Nanobody design review: Desulfurobacteriaceae ribonuclease 3

The starting design is a 118-residue nanobody (VHH) modelled against ribonuclease 3 from Desulfurobacteriaceae, which it meets with all three CDRs and part of its framework. Every structure and binding outcome here is computed, not measured.

Target sequence: MEKKSFEELERKINYFFKDKKLLKKALTHKSFSFEKDSEENYEVLEFLGDAVIGLIVSEELIKRFPTKTEGELSQIRAFLVSEPSLSELAKTVDLGSYIYLGKGEHLSGGREKSSILCDVFESLFGAIYLDGGFENAKEVFKRNFLMKLWEILEEAVTYKDFKSFLQEVTQKEFKVIPSYSVIKAEGPEHEKIFTVECRVKDLKTVSTGKSKRSAEQQAAKEMLKVLGVIDENR

Starting nanobody: ELQLVESGGGLVQAGGSLTVSCAASGFTFSRNNMGWSRQAPGKERELVAYISNRGGTMYEDTVKGRFTISRDNAKNTLYLQMNSLKPEDTAMYYCARLDGLYLGNHYWGQGTQVTVSG

In silico complex, binder last:
Amino acid sequence: MEKKSFEELERKINYFFKDKKLLKKALTHKSFSFEKDSEENYEVLEFLGDAVIGLIVSEELIKRFPTKTEGELSQIRAFLVSEPSLSELAKTVDLGSYIYLGKGEHLSGGREKSSILCDVFESLFGAIYLDGGFENAKEVFKRNFLMKLWEILEEAVTYKDFKSFLQEVTQKEFKVIPSYSVIKAEGPEHEKIFTVECRVKDLKTVSTGKSKRSAEQQAAKEMLKVLGVIDENR
Amino acid sequence: ELQLVESGGGLVQAGGSLTVSCAASGFTFSRNNMGWSRQAPGKERELVAYISNRGGTMYEDTVKGRFTISRDNAKNTLYLQMNSLKPEDTAMYYCARLDGLYLGNHYWGQGTQVTVSG
Repeated sequence: MEKKSFEELERKINYFFKDKKLLKKALTHKSFSFEKDSEENYEVLEFLGDAVIGLIVSEELIKRFPTKTEGELSQIRAFLVSEPSLSELAKTVDLGSYIYLGKGEHLSGGREKSSILCDVFESLFGAIYLDGGFENAKEVFKRNFLMKLWEILEEAVTYKDFKSFLQEVTQKEFKVIPSYSVIKAEGPEHEKIFTVECRVKDLKTVSTGKSKRSAEQQAAKEMLKVLGVIDENR
Repeated sequence: ELQLVESGGGLVQAGGSLTVSCAASGFTFSRNNMGWSRQAPGKERELVAYISNRGGTMYEDTVKGRFTISRDNAKNTLYLQMNSLKPEDTAMYYCARLDGLYLGNHYWGQGTQVTVSG
């Protein structure tokens, strides 16, 4: 993968650095600096950027969740600013293609490494803060990354295993567990269709599937909708 | 701003009936899950009735068949009809907005006192 120009990144995020040296520094991995016998790299900017992103995310969490406790907000923040989460944000603008890497690090796939993407994402915001102040850093983050951040959070709370998710919800909120029963199984052996009922107290949902397990998962998903835990459009 | 205001509590004889209600404002009532919790002195708060935004209802076992939760989305009002009341039903009754699992918020009103004598 070839390195791309700064101007392309600036257009993607709609922020144009007054001091281009800050942007270059933010995008410079220590492997590149070492090969060039330079001390210029993103590590100090990453330190600052961690604080900048943390503040932005904290502010947005308080707005989004006005009644959550400090403990709950802290847990959500820790997840949202984690290496996997920030590397996902970095990928939305193809950040890896702008990084200055040493030859060895480049050949070992450094542009795709989650740790490097996370570090450079943080350093980018450290640089934006020094160049344009907190309000600019906040607007760049909100404009480009906030919607994806909420998608990451939503995916984390929505399980692909709906049976397990339903059990957690019902145990926590209602002190019961769901039960499942096969109502019927129809069709030839290789194309059998199962109809399954999921029951939580007096509530019932029915779904079909090509296997008992898949029918149970669909019935659980429908129960989660009936309980108002997930939206119908999911 | 989100508000939940309970009313309709009072003193009632054992075997009697009472309806408590909750006026909701500051959010889209029809899109939210609602419930009634109660707390007697020295006891933990317990959810006694639940109604989802889709109208699904669930009841705690000791009130099932005696209590009925309902909602009027046009008036942004939640109701709890309590029949065959027992002294054990004496508690502060709280209207609740229930947002679900990990990231859900639970919001509570100030409560309305129900006292069952006899």

Numbering runs sequentially along each chain and follows no antibody scheme. The binder's CDR1 and CDR2 sit against the target's V226–G228 backbone, while CDR2 also covers target F174 and L203. Binder R54, D61 and K64 form salt bridges with target E232, K201 and D202, respectively, and CDR3 reaches target L153, E168 and V169. Each variant makes one substitution in the parent sequence, meaning the best nanobody so far.

1. L103W replaces a CDR3 leucine that rests against target L153. Predicted binding is essentially unchanged, and the parent sequence stays. The tryptophan finds no consistent partner, so its extra surface appears to go unused.

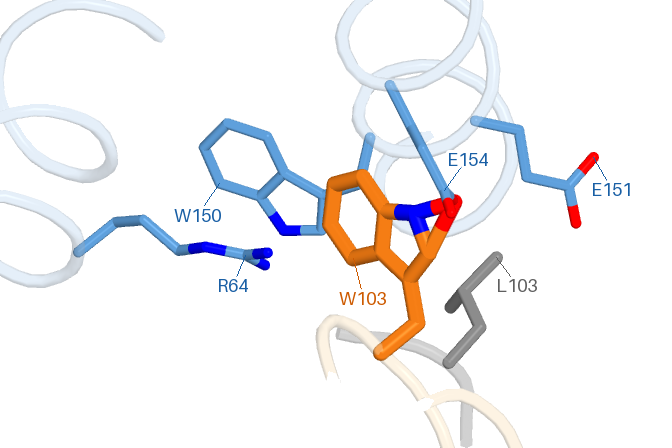
L103W near target R64, W150 and E154, with the old binder overlaid on the new pose (old side chain gray, new one orange, target residues blue). The close-ups each come from a single predicted structure, whose polar contacts are dashed; only those that persist from model to model count as bonds in the text.

2. L103P puts proline in place of the same leucine beside target L153. This variant is a poorer predicted binder and is dropped. It cannot be placed reliably on the target, so contacts offer no explanation, though proline may restrict the loop's shape.

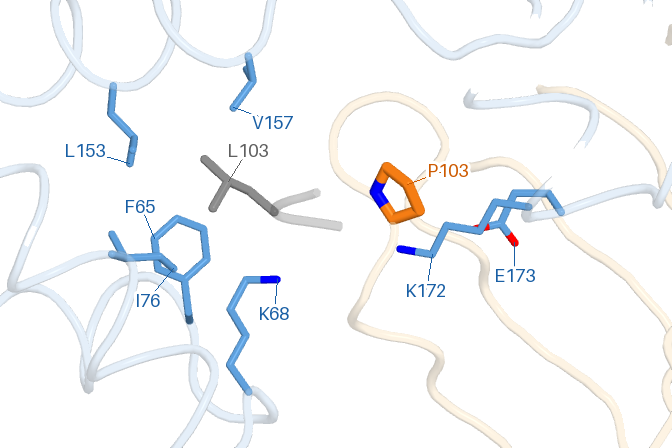
L103P overlaid on the parent's pose, among target F65, K68, L153 and V157.

3. N33V changes a CDR1 asparagine that lies against target G228 and hydrogen-bonds to its backbone. Predicted binding is reduced, so asparagine stays. The variant's pose is uncertain, but valine's side chain cannot form that hydrogen bond, a plausible cause.

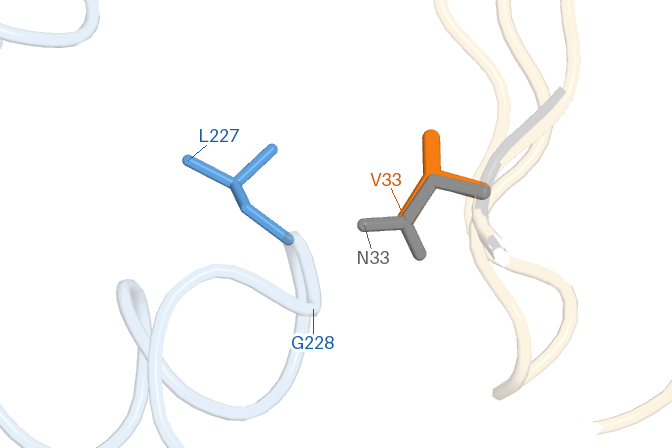
N33V overlaid on the parent's pose, beside target L227 and G228.

4. N33T offers a hydroxyl in place of the amide that bonds to target G228. The result is a poorer predicted binder, which is set aside. No dependable pose emerges; threonine may be too short to reproduce the asparagine's bond despite being polar.

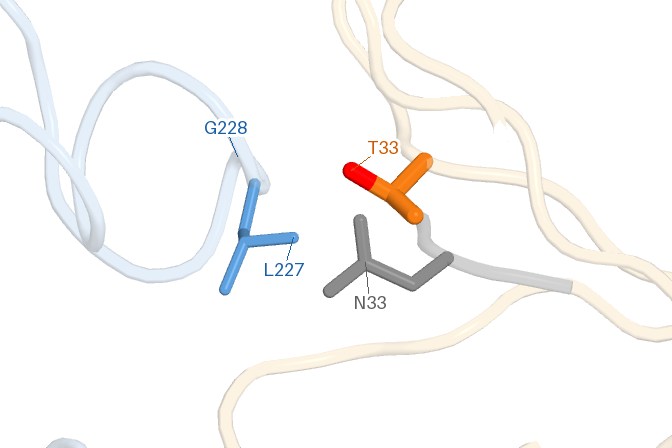
N33T beside target L227 and G228.

5. G100L adds a side chain at a CDR3 glycine that has no stable target contact. Predicted binding is greatly improved, and this variant becomes the parent sequence. Leucine nestles among target V169, E173, F174 and V229, probably gaining by covering this largely nonpolar patch. Its neighbours adjust too: binder Y102 gains a backbone hydrogen bond to target K68, binder N105 meets target F65 and bonds to the R64 backbone, and binder L101 leaves target V169.

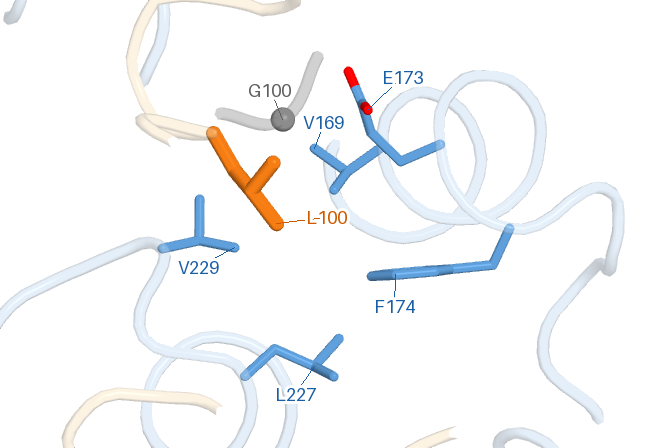
G100L among target V169, E173, F174 and V229.

6. L103W is now made with L100 present, where binder L103 touches target V169 and bonds through its backbone to target K68. Predicted binding is about the same, and leucine is retained. Tryptophan instead lies against target F65, I76, L153 and V157, apparently trading one set of contacts for another of similar worth.

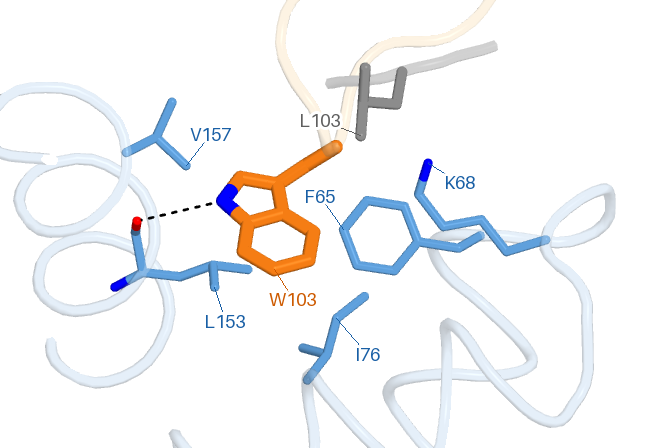
L103W near target F65, I76, L153 and V157, with the old binder overlaid on the new pose.

7. N105Y enlarges the CDR3 asparagine that touches target F65 and hydrogen-bonds to the target's R64 backbone. The substitution reduces predicted binding and is not kept. Tyrosine only grazes target T67, suggesting that the ring gives up both interactions for little return.

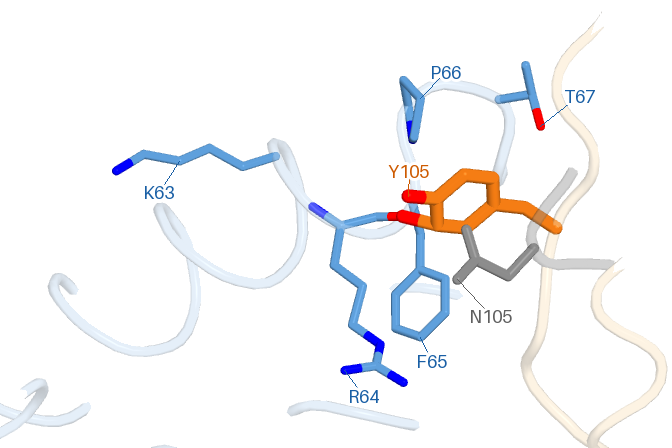
N105Y alongside target R64, F65 and T67.

8. L100V shortens the leucine seated among target V169, E173, F174 and V229. Valine makes a poorer predicted binder, so L100 remains. It keeps target E173 and V229 but misses V169 and F174, so reach probably matters as well as hydrophobicity. Elsewhere, binder R54 gains contact with target V226, and binder M58 loses target V200.

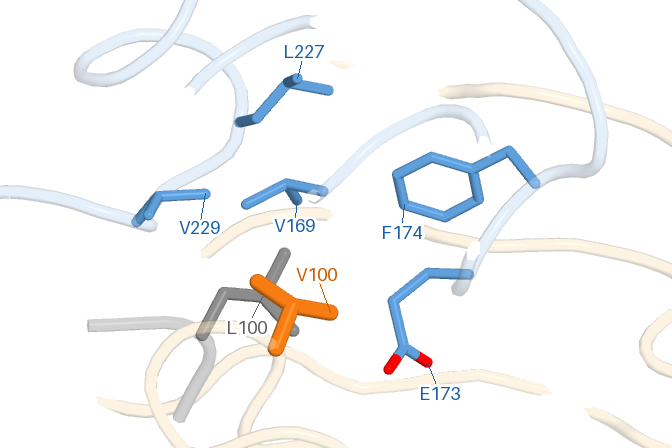
L100V among target V169, E173, F174 and V229.

9. N33M puts a long, nonpolar side chain where asparagine bonds to the target's G228 backbone. Predicted binding is sharply reduced, and the parent sequence stands. There is no trustworthy pose to interpret. Taken with valine and threonine, the result suggests that this site suits asparagine's particular size and hydrogen-bonding geometry.

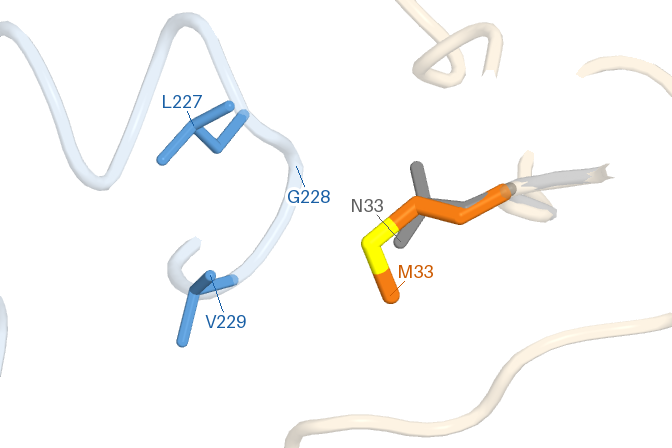
N33M overlaid on the parent's pose, near target L227, G228 and V229.

10. Y59L replaces a CDR2 tyrosine whose backbone hydrogen-bonds to target K201. This leaves predicted binding effectively unchanged, and Y59 stays. Leucine makes the same bond, which likely explains the tolerance: the interaction does not involve the side chain.

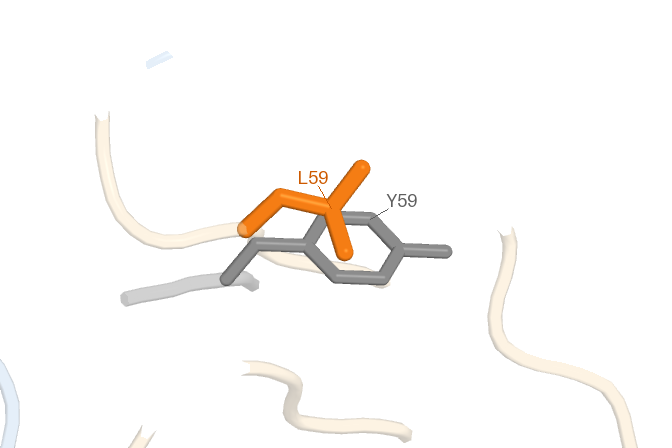
Y59L, with no target residue close enough to be drawn.

11. G56A adds a methyl group to a CDR2 glycine that only brushes target L203 and V226. The variant is a better predicted binder and becomes the parent sequence, now carrying G100L+G56A. Alanine sits against both residues, probably filling a small hydrophobic gap. In CDR3, binder Y102 also gains contact with target V157, and binder L103 with target K172.

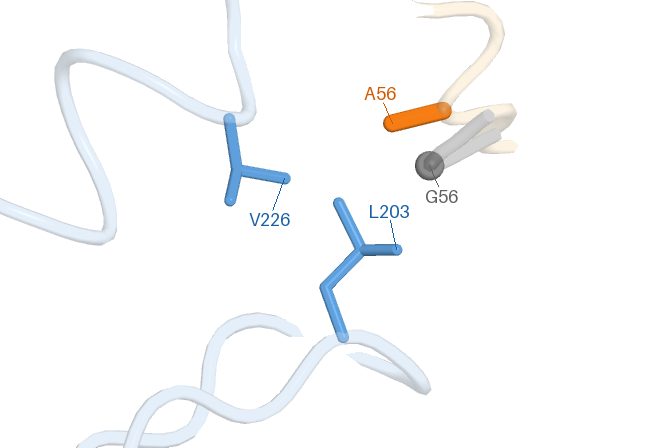
G56A beside target L203 and V226.

12. M58N alters the CDR2 methionine that spans target F174, K201, L203 and L227. With asparagine, predicted binding is reduced, so methionine is kept. Of those contacts only F174 survives, and binder L103 also loses target K172. A short polar side chain seems ill suited to bridging this mostly hydrophobic surface.

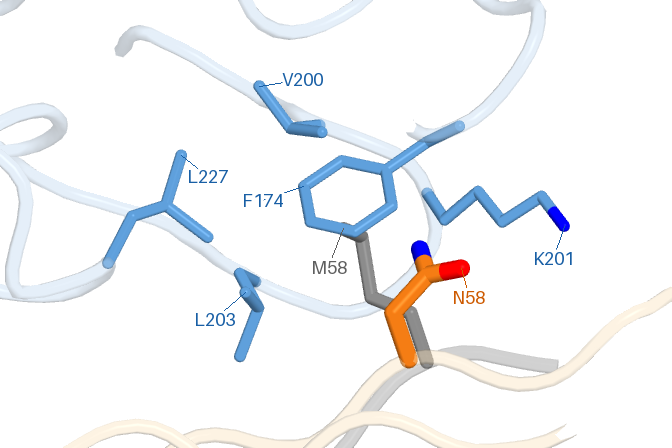
M58N among target F174, K201, L203 and L227.

13. Y102F removes the hydroxyl from a CDR3 ring lying against target F65, L153 and V157. Predicted binding holds about level, and the parent sequence is retained. Phenylalanine keeps those contacts and adds target R64, suggesting that the hydroxyl is dispensable. Salt bridges appear from binder R31 to target D231 and from binder D99 to target R64, without evident net benefit.

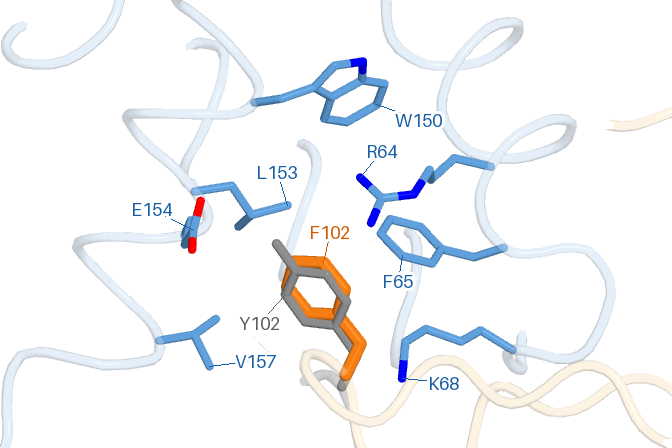
Y102F among target R64, F65, L153 and V157.

14. L100W brings a bulky ring to the site where leucine contacts target V169, E173, F174 and V229. Predicted binding is roughly unchanged, so leucine stays. Tryptophan keeps all but F174, and the pose shifts. Binder D99 forms a salt bridge with target R234, binder L101 trades target E154 and F165 for R234, and binder Y102 hydrogen-bonds to target E154. Binder R54 loses its salt bridge to target E232. The gains and losses appear to cancel.

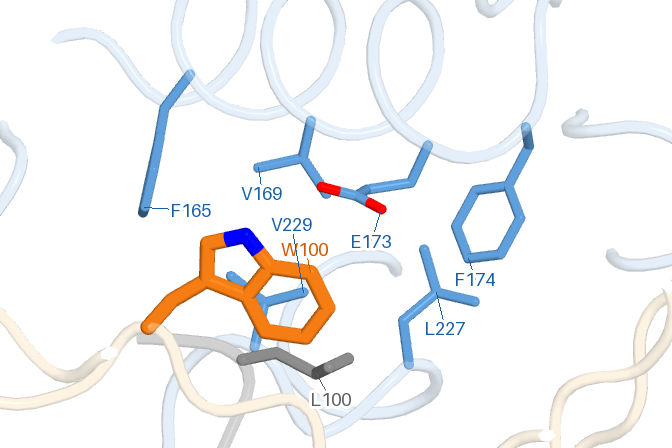
L100W among target V169, E173, F174 and V229.

15. Y50I replaces a CDR2 tyrosine that leans on target F174 and hydrogen-bonds to the target's L227 backbone. This is a poorer predicted binder and is not carried forward. Isoleucine still touches F174 but lacks the hydrogen bond, a likely part of the cost. Binder Y59 also loses its bond to target K201, and binder L100 its contact with target V169.

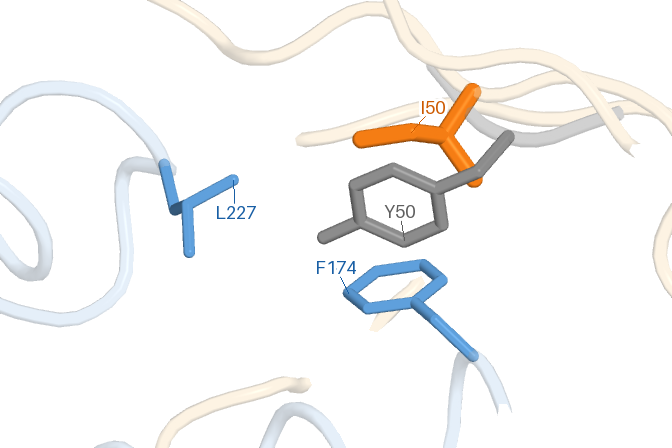
Y50I beside target F174 and L227.

The best design overall is G56A+G100L. It is a far better predicted binder than the start, with a moderately confident modelled interface.

Final nanobody: ELQLVESGGGLVQAGGSLTVSCAASGFTFSRNNMGWSRQAPGKERELVAYISNRGATMYEDTVKGRFTISRDNAKNTLYLQMNSLKPEDTAMYYCARLDLLYLGNHYWGQGTQVTVSG

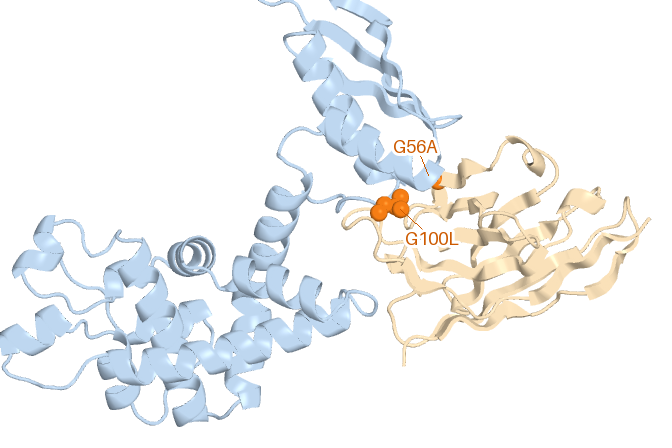
The whole final complex, with the target pale blue, the binder pale orange, and the G56A and G100L side chains as orange spheres.

Against this target, the predictions favor well-fitted nonpolar side chains surrounded by hydrogen bonds to exposed backbone. On the binder, that means leucine at 100 for the target's V169, F174 and V229 patch, alanine at 56 against target L203 and V226, and methionine at 58 reaching from target F174 to L203. They also favor keeping binder N33 and Y50, which bond to the backbone of target G228 and L227, and binder N105, which retains its contact with target F65. The three starting salt bridges persist, but no variant tests them directly.

The models tolerate Y59L, Y102F, L103W and L100W individually, without gain. They argue against glycine or valine at 100, a short polar residue at 58, proline at 103, tyrosine at 105, isoleucine at 50, and valine, threonine or methionine at 33.